# Design review: a minibinder against an HTH rpiR-type domain-containing protein

The target, an HTH rpiR-type domain-containing protein from Actinomycetes, or possibly one domain of it: MTVIPDGHSSVRSLLYASMDTLSDSERRVGRALLAQYPSAGLTTVAELAGIAGVSPPTVIRFVNRLGFTGFPALQRALVHELNGELGSPLKQYPEKTHGRGEPSSLRHHGEAFASMLSTTFDEVPVSEFESLVRLLSDPSRQVRITGGRFSRVLADYTAMHLQILRAGVEFVRSEDIDQRTAIADSTSSTVLVVYDYRRYSDVSLRLARQMSERGATICLFTDNWLSPIAKFAKVVLPSRVDSASPFDSLMAAMAVSEAAIGAVADHLGEQGVRRLSVIESSLDTH

The starting design, an 83-residue minibinder: SYHRDRFMESLDVLMKFKNFDLLILATEVILENMYVSNDEKREFLDKAQPFLEEQAKTDPNGAAALTELLRLRAQFEAEVAAQ

Co-folded model of the target and the binder:
């Protein structure tokens, strides 16, 4: 039985949410765990302390600060996360309790989405969000946006909105030639925004890695278990994916993306207004 | 393939540090996962079993873990055969 404190779906998610409350030495433990996740935590207290450059008592304080009763409890949670990366088949529809005549299914889904959104916005680090906005608002950057099977709809949506606000934004399709040209065109001025959720895309990983090797800055939208792209992404924005449905949801990712679009619009100010005016007048009156 | 590589890395760490109780827990976790193919489950078992067979020669805790692994493996193969 895995119990992760504060209702988080993973130790990684809990750790990201807790970073600002940890001491400097405890943060070093957290970084060491994240750098080789989860295997760094499946060692020993002494080994993890050595990796992090801290004393063994610091590892114990870190574990207790996260809300675990001890290092063995943390380790058991980490082992159970191997199961959770595949998507839980045991996610059940909640049992309904209602009075006569209430539309329990619709209201239940609405309440679950509201909770998911609230929790996601509490857990996304403000500094990561602000870094994303700064990168997307820099007119000297070429922005490329991509995603996996379902998340590419979200990627395309975000690209279309950003294209209205600024030049140099392209959606990268899954077609082989489109990906090869995105890699070939990559420079240190390139920003790749990639949406990657469990069961994580090998295609997206290869694309992001090769663009990063050519100097591109990688910004990742992902779930709480974190895509392998997180290992080399400069910006990581995790969101909750658990809803009332047995299927994962992208509603929280959509909400964070819309917040980012709005923040970019605010940042660009008159530049964005001028571009929007040009777009809206184009092809009209012909 | 991402989660399989991460799982195998974790298995290697559990074996390196001889975390027999956690190794058996990891075995239970993977065998109960309906999204992991039977071939992948066998790959995990095929890696863990020779390690425990070697540990069982000199470590009673390794011998106990080997007994549990073999029991879990037999249960798994019986369930697959009943399908």
């Amino acid at each position: 039985m895995t119990v992760i404190p504060d209702g988080h779906s993973s130790v990684r998610s809990l750790l990201y949410a807790s970073m600002d409350t940890l001491s400097d030495s405890e943060r070093r433990v957290g970084r060491a765990l994240l750098a080789q996740y989860p295997s760094a935590g499946l060692t020993t207290v002494a080994e993890l302390a050595g990796i992090a450059g801290v004393s063994p008592p610091t590892v114990i304080r870190f574990v207790n600060r996260l809300g675990f009763t001890g290092f063995p409890a943390l380790q058991r949670a980490l082992v159970h996360e191997l199961n959770g990366e595949l998507g839980s088949p045991l996610k059940q529809y909640p049992e309904k309790t209602h009075g006569r005549g209430e539309p329990s299914s619709l209201r239940h889904h609405g309440e679950a989405f509201a909770s998911m959104l609230s929790t996601t916005f509490d857990e996304v680090p403000v500094s990561e969000f602000e870094s994303l906005v700064r990168l997307l608002s820099d007119p000297s950057r070429q922005v490329r946006i991509t995603g996996g099977r379902f998340s590419r709809v979200l990627a395309d949506y975000t690209a279309m909105h950003l294209q209205i606000l600024r030049a140099g934004v392209e959606f990268v399709r899954s077609e082989d030639i489109d990906q090869r040209t995105a890699i070939a065109d990559s420079t240190s001025s390139t920003v790749l925004v990639v949406y990657d959720y469990r069961r994580y895309s090998d295609v997206s990983l290869r694309l992001a890695r090769q663009m990063s090797e050519r100097g591109a800055t990688i910004c990742l939208f992902t779930d709480n278990w974190l895509s392998p792209i997180a290992k080399f992404a400069k910006v990581v924005l995790p969101s909750r994916v658990d809803s009332a449905s047995p299927f994962d949801s992208l509603m929280a990712a959509m909400a964070v993306s819309e917040a980012a679009i709005g923040a970019v619009a605010d940042h660009l100010g008159e530049q964005g207004v001028r571009r929007l005016s040009v777009i809206e007048s184009s092809l009209d009156t012909h | 393939s991402y989660h399989r590589d991460r799982f195998m890395e974790s298995l290697d760490v559990l074996m390196k540090f001889k975390n027999f109780d956690l190794l058996i827990l990891a075995t239970e976790v993977i065998l109960e996962n309906m999204y992991v193919s039977n071939d992948e489950k066998r790959e995990f078992l095929d890696k863990a079993q020779p390690f425990l067979e070697e540990q069982a020669k000199t470590d009673p805790n390794g011998a106990a873990a080997l007994t549990e692994l073999l029991r879990l493996r037999a249960q798994f193969e019986a369930e697959v055969a009943a399908q």

The site is mostly helical. Helix 1 of the binder lies across target residues S39, L42, T43 and L82, while helix 2 follows the target from Q75 to N83. The binder loop after helix 2 meets the target just beyond that stretch.

All structures and outcomes here are computed predictions, and experiments could show something different. Each step makes one change to the incumbent, the best design so far.

## The loop after helix 2

The first step is N33L. Binder N33 makes a hydrogen bond to target N83 and rests against L86. The variant ranks about the same, so the starting design remains the incumbent. Leucine touches both target residues without the hydrogen bond, and binder E9 gains a packing contact with target Q36. Added packing may offset the lost bond.

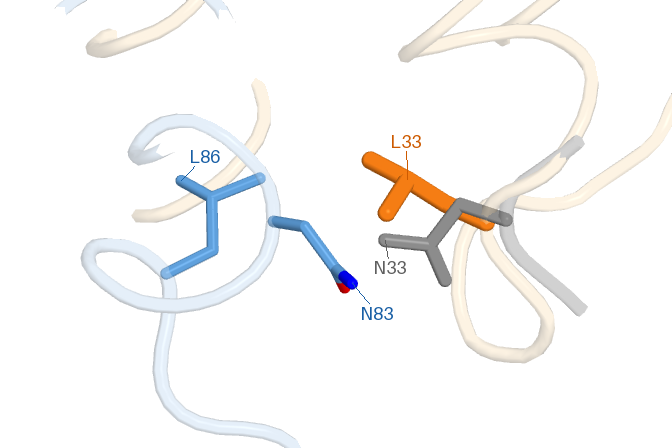
N33L beside target N83 and L86, with the old binder laid onto the new pose, the old side chain gray, the new one orange and target residues blue. These views use one predicted model apiece and draw its polar contacts as dashes; the description keeps to bonds found in a majority of the models.

## The contact faces of helices 1 and 2

S10A changes a helix 1 serine that sits against target L82. The modelled interface improves, and this variant becomes the incumbent. Alanine touches the same leucine, so no new partner accounts for the gain. Probably a polar hydroxyl close to the backbone suits this nonpolar spot poorly, and serine is also a weak helix former.

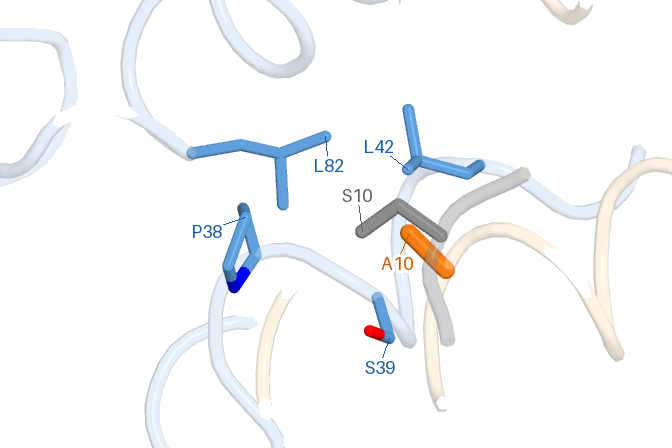
S10A with target P38, S39, L42 and L82.

Farther along helix 1, F17L replaces a ring that spans target T43, T44 and E47. The variant is predicted to bind worse and is set aside. Leucine keeps both threonine contacts but loses E47, which suggests that the reach and broad face of phenylalanine matter as well as its hydrophobicity.

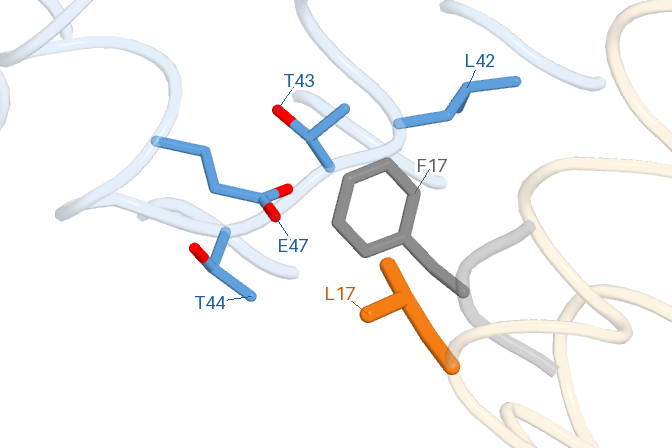
F17L with target L42, T43, T44 and E47.

On helix 2, L25T alters a leucine nestled among target R76, V79 and H80. It underperforms in silico, and L25 stays. Threonine only grazes V79 and H80, although binder N33 gains packing against target N83. The shorter, more polar side chain probably leaves this patch underfilled.

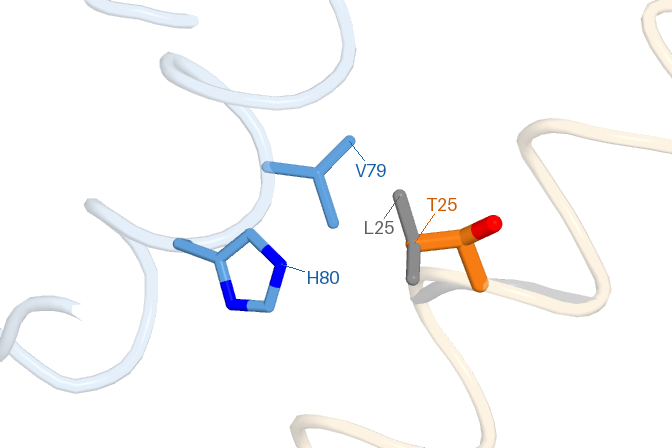
L25T near target V79 and H80, with the old binder laid onto the new pose.

## The N-terminus and helix 1

S1R changes the binder's first residue, which just brushes target D202. The ranking is essentially unchanged, and the incumbent stands. Arginine finds no stable partner. The pose shifts, adding contacts such as binder F7 with target N83 while separating binder V29 from target H80. The chain end may be too mobile to hold a useful charge pair.

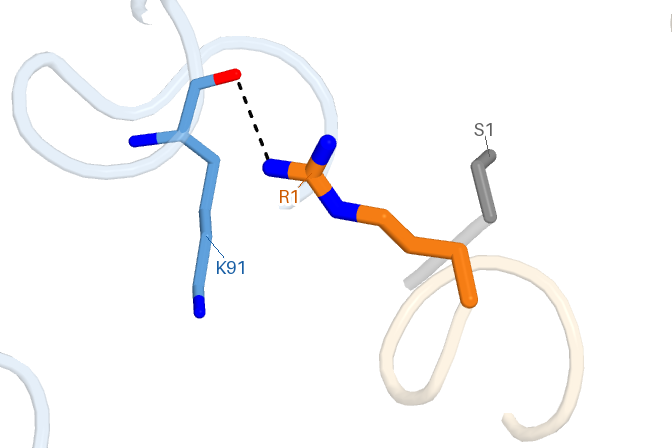
S1R near target K91, with the old binder laid onto the new pose.

A10Y puts a large aromatic residue where the binder's alanine touches target L82. The variant performs on a par with the incumbent in silico, so alanine is retained. Tyrosine reaches target P38, L42, V79 and L82 and hydrogen-bonds to the backbone of L78. Binder I30 and V36 also gain contacts, but V13, F17 and V29 lose theirs with target T43, T44 and H80, respectively. There seems to be room for a ring, at a cost elsewhere that cancels its benefit.

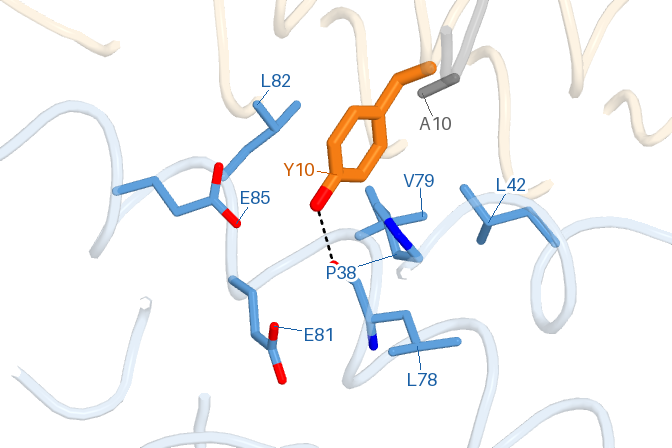
A10Y among target residues including P38, L42, L78, V79 and L82.

F7I replaces another helix 1 residue that leans on target L82. Predicted binding is about level, and the change is not carried forward. Isoleucine scarcely reaches L82, but in a shifted pose binder I30 meets that leucine and binder N33 settles against target N83. These contacts may compensate for the missing ring.

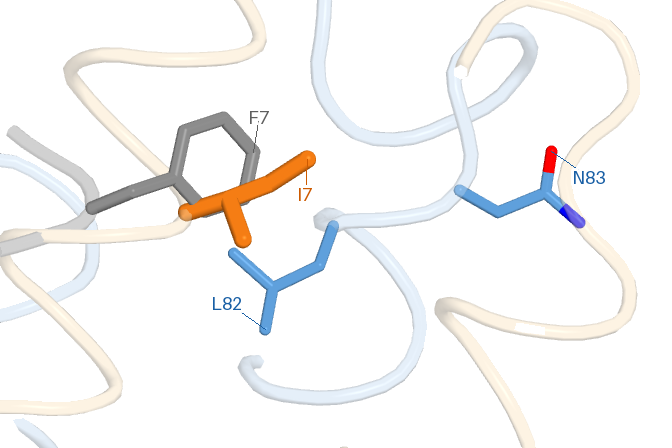
F7I with target L82 and N83.

At the start of helix 1, Y2K exchanges a tyrosine that makes only glancing contact with target Y200. The modelled interface holds steady, leaving the incumbent in place. The pose moves, lysine lies near the similarly charged target R198, and binder V29 loses target H80. This peripheral position appears to contribute little with either residue.

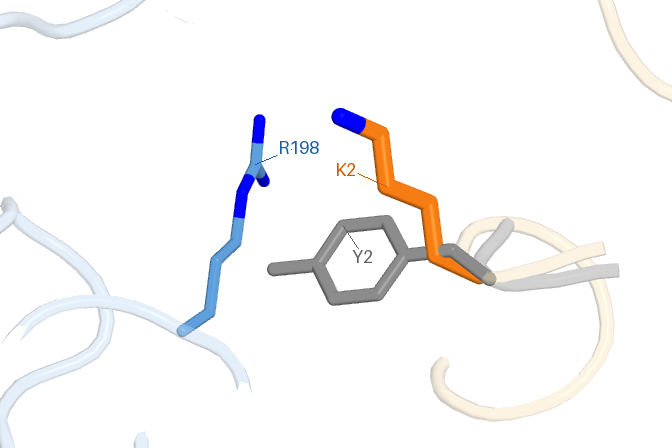
Y2K near target R198, with the old binder laid onto the new pose.

R6N shortens a binder arginine that, in the incumbent, hydrogen-bonds to the backbone of target E81 and lies along L82. The two designs rank about equally, and R6 is kept. Asparagine only skims L82, the pose shifts, and binder V29 again parts from target H80. The contacts do not explain why these losses cost so little.

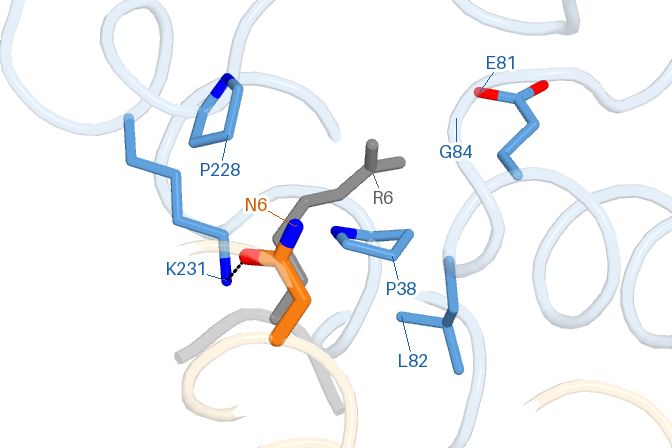
R6N with target residues including P38, E81, L82 and G84.

## Helix 2 and the adjoining loop

L22Y enlarges a helix 2 leucine that fits against target Q75, R76 and V79. The variant ranks far worse and is dropped. It has no reliably predicted pose, so its contacts cannot be described. One plausible reading is that the long, rigid ring does not fit where the binder and target helices meet.

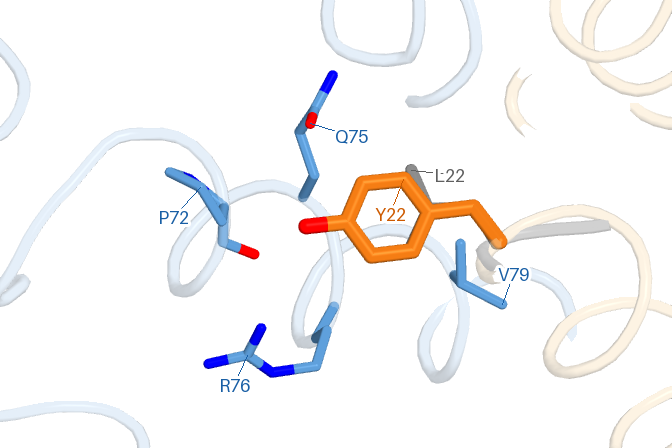
L22Y laid onto the earlier design's pose, with target P72, Q75, R76 and V79.

N33D returns to the binder loop, where asparagine hydrogen-bonds to target N83. This variant is predicted to bind better and becomes the incumbent, carrying S10A with it. Aspartate instead bonds to the backbone of target G84. A carboxylate is a strong acceptor for a backbone NH, which may explain why it helps where leucine merely matches asparagine.

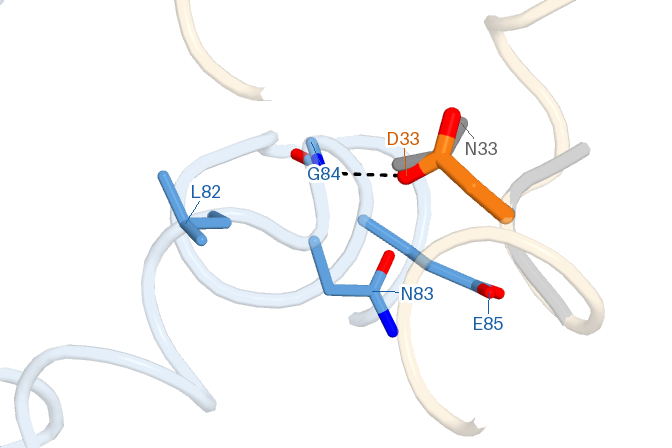
N33D with target L82, N83, G84 and E85, the old binder laid onto the new pose.

L25R introduces a positive charge at the binder leucine that contacts target R76, V79 and H80. The modelled interface deteriorates sharply, and the change is rejected. Arginine touches only R76, bringing like charges together. Both replacements at this position lose the leucine's packing, and repulsion probably adds to the penalty here.

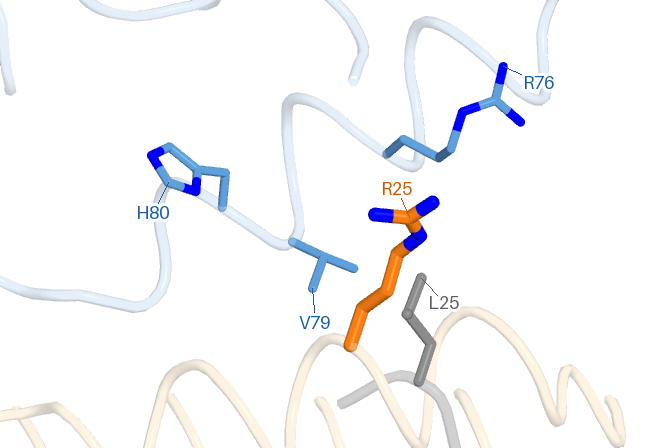
L25R with target R76, V79 and H80.

In the loop, Y35V trims a binder tyrosine that now lies over target G84 and E85. The ranking hardly moves, and tyrosine stays. Valine keeps only the G84 contact, suggesting that the ring's extra reach adds little.

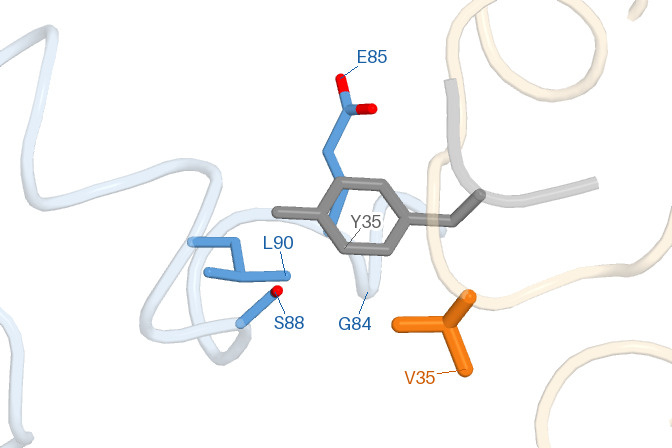
Y35V with target G84, E85, S88 and L90.

V29T swaps a methyl group for a hydroxyl on a helix 2 valine that touches target H80 and N83. The variant underperforms the incumbent in silico and is not kept. Threonine contacts target L82 and N83 but loses H80, and binder F7 comes away from L82. Because valine and threonine are so alike in shape, polarity is the likely cause.

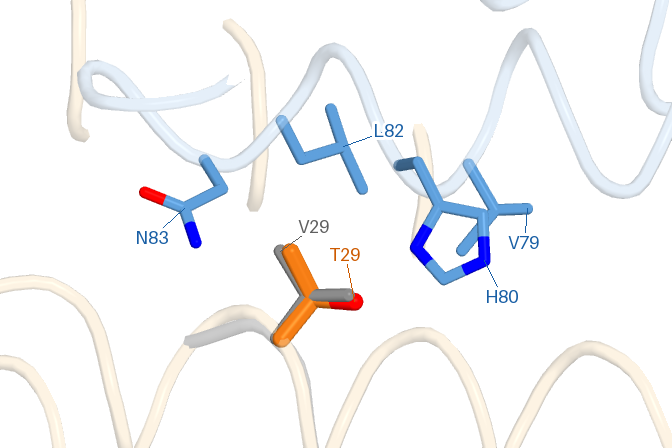
V29T with target V79, H80, L82 and N83, the old binder laid onto the new pose.

## Helix 4 and the helix 2 face

E79A removes a charge from binder helix 4, at a position with no lasting target contact. Predicted binding is much the same, and the incumbent is unchanged. Alanine has no steady partner either, as expected for a position away from the interface.

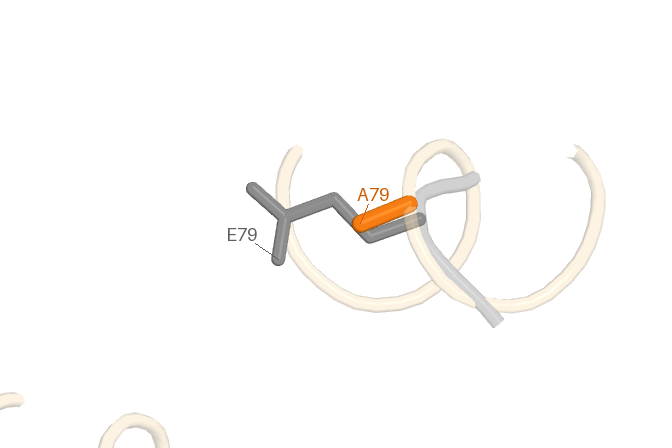
E79A, with no target residue close enough to be drawn.

V29D places a carboxylate where the binder's valine meets target H80 and N83. The design is predicted to bind far worse, so valine remains. In a shifted pose, aspartate hydrogen-bonds to H80, touches N83 and bonds to it through the backbone. Binder R6 and Y35 also gain contacts with target P38 and R199, respectively. Taken with V29T, this suggests that the cost of stripping water from a polar group here, especially a charged one, outweighs any new bonds.

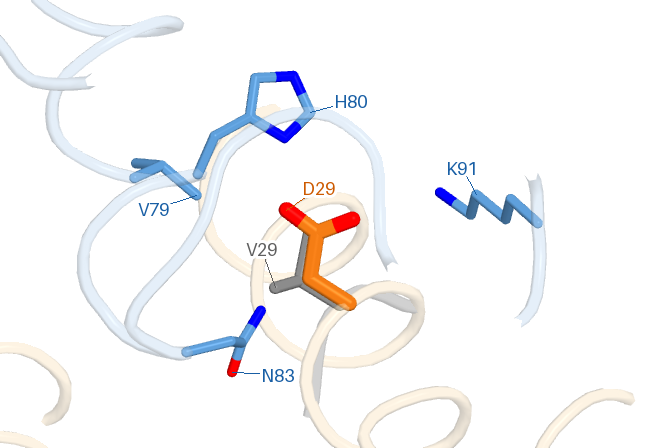
V29D with target V79, H80, N83 and K91, the old binder laid onto the new pose.

## The whole interface

The best design carries S10A and N33D. It ranks far better than the start, and its interface is predicted with confidence.

Its sequence: SYHRDRFMEALDVLMKFKNFDLLILATEVILEDMYVSNDEKREFLDKAQPFLEEQAKTDPNGAAALTELLRLRAQFEAEVAAQ

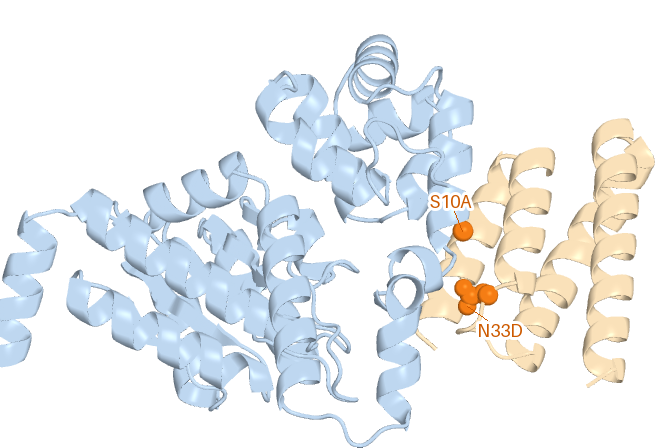
The final complex, with the target pale blue, the binder pale orange and the side chains changed by S10A and N33D as orange spheres.

The predictions favor a largely nonpolar face on two binder helices. On helix 2, L22, L25 and V29 cover the target from Q75 to N83, and each aliphatic residue outranks the alternatives tried. On helix 1, position 17 favors an aromatic ring over target T43, T44 and E47. Position 10, beside target L82, prefers alanine to serine, with no further gain from tyrosine. In the loop, position 33 favors aspartate, within reach of the target G84 backbone.

Binder positions 1, 2, 6, 7, 35 and 79 each tolerate the one change tried. The predictions argue against tyrosine's bulk at 22, a short polar or positively charged residue at 25, a polar or acidic residue at 29, and trading the ring at 17 for leucine.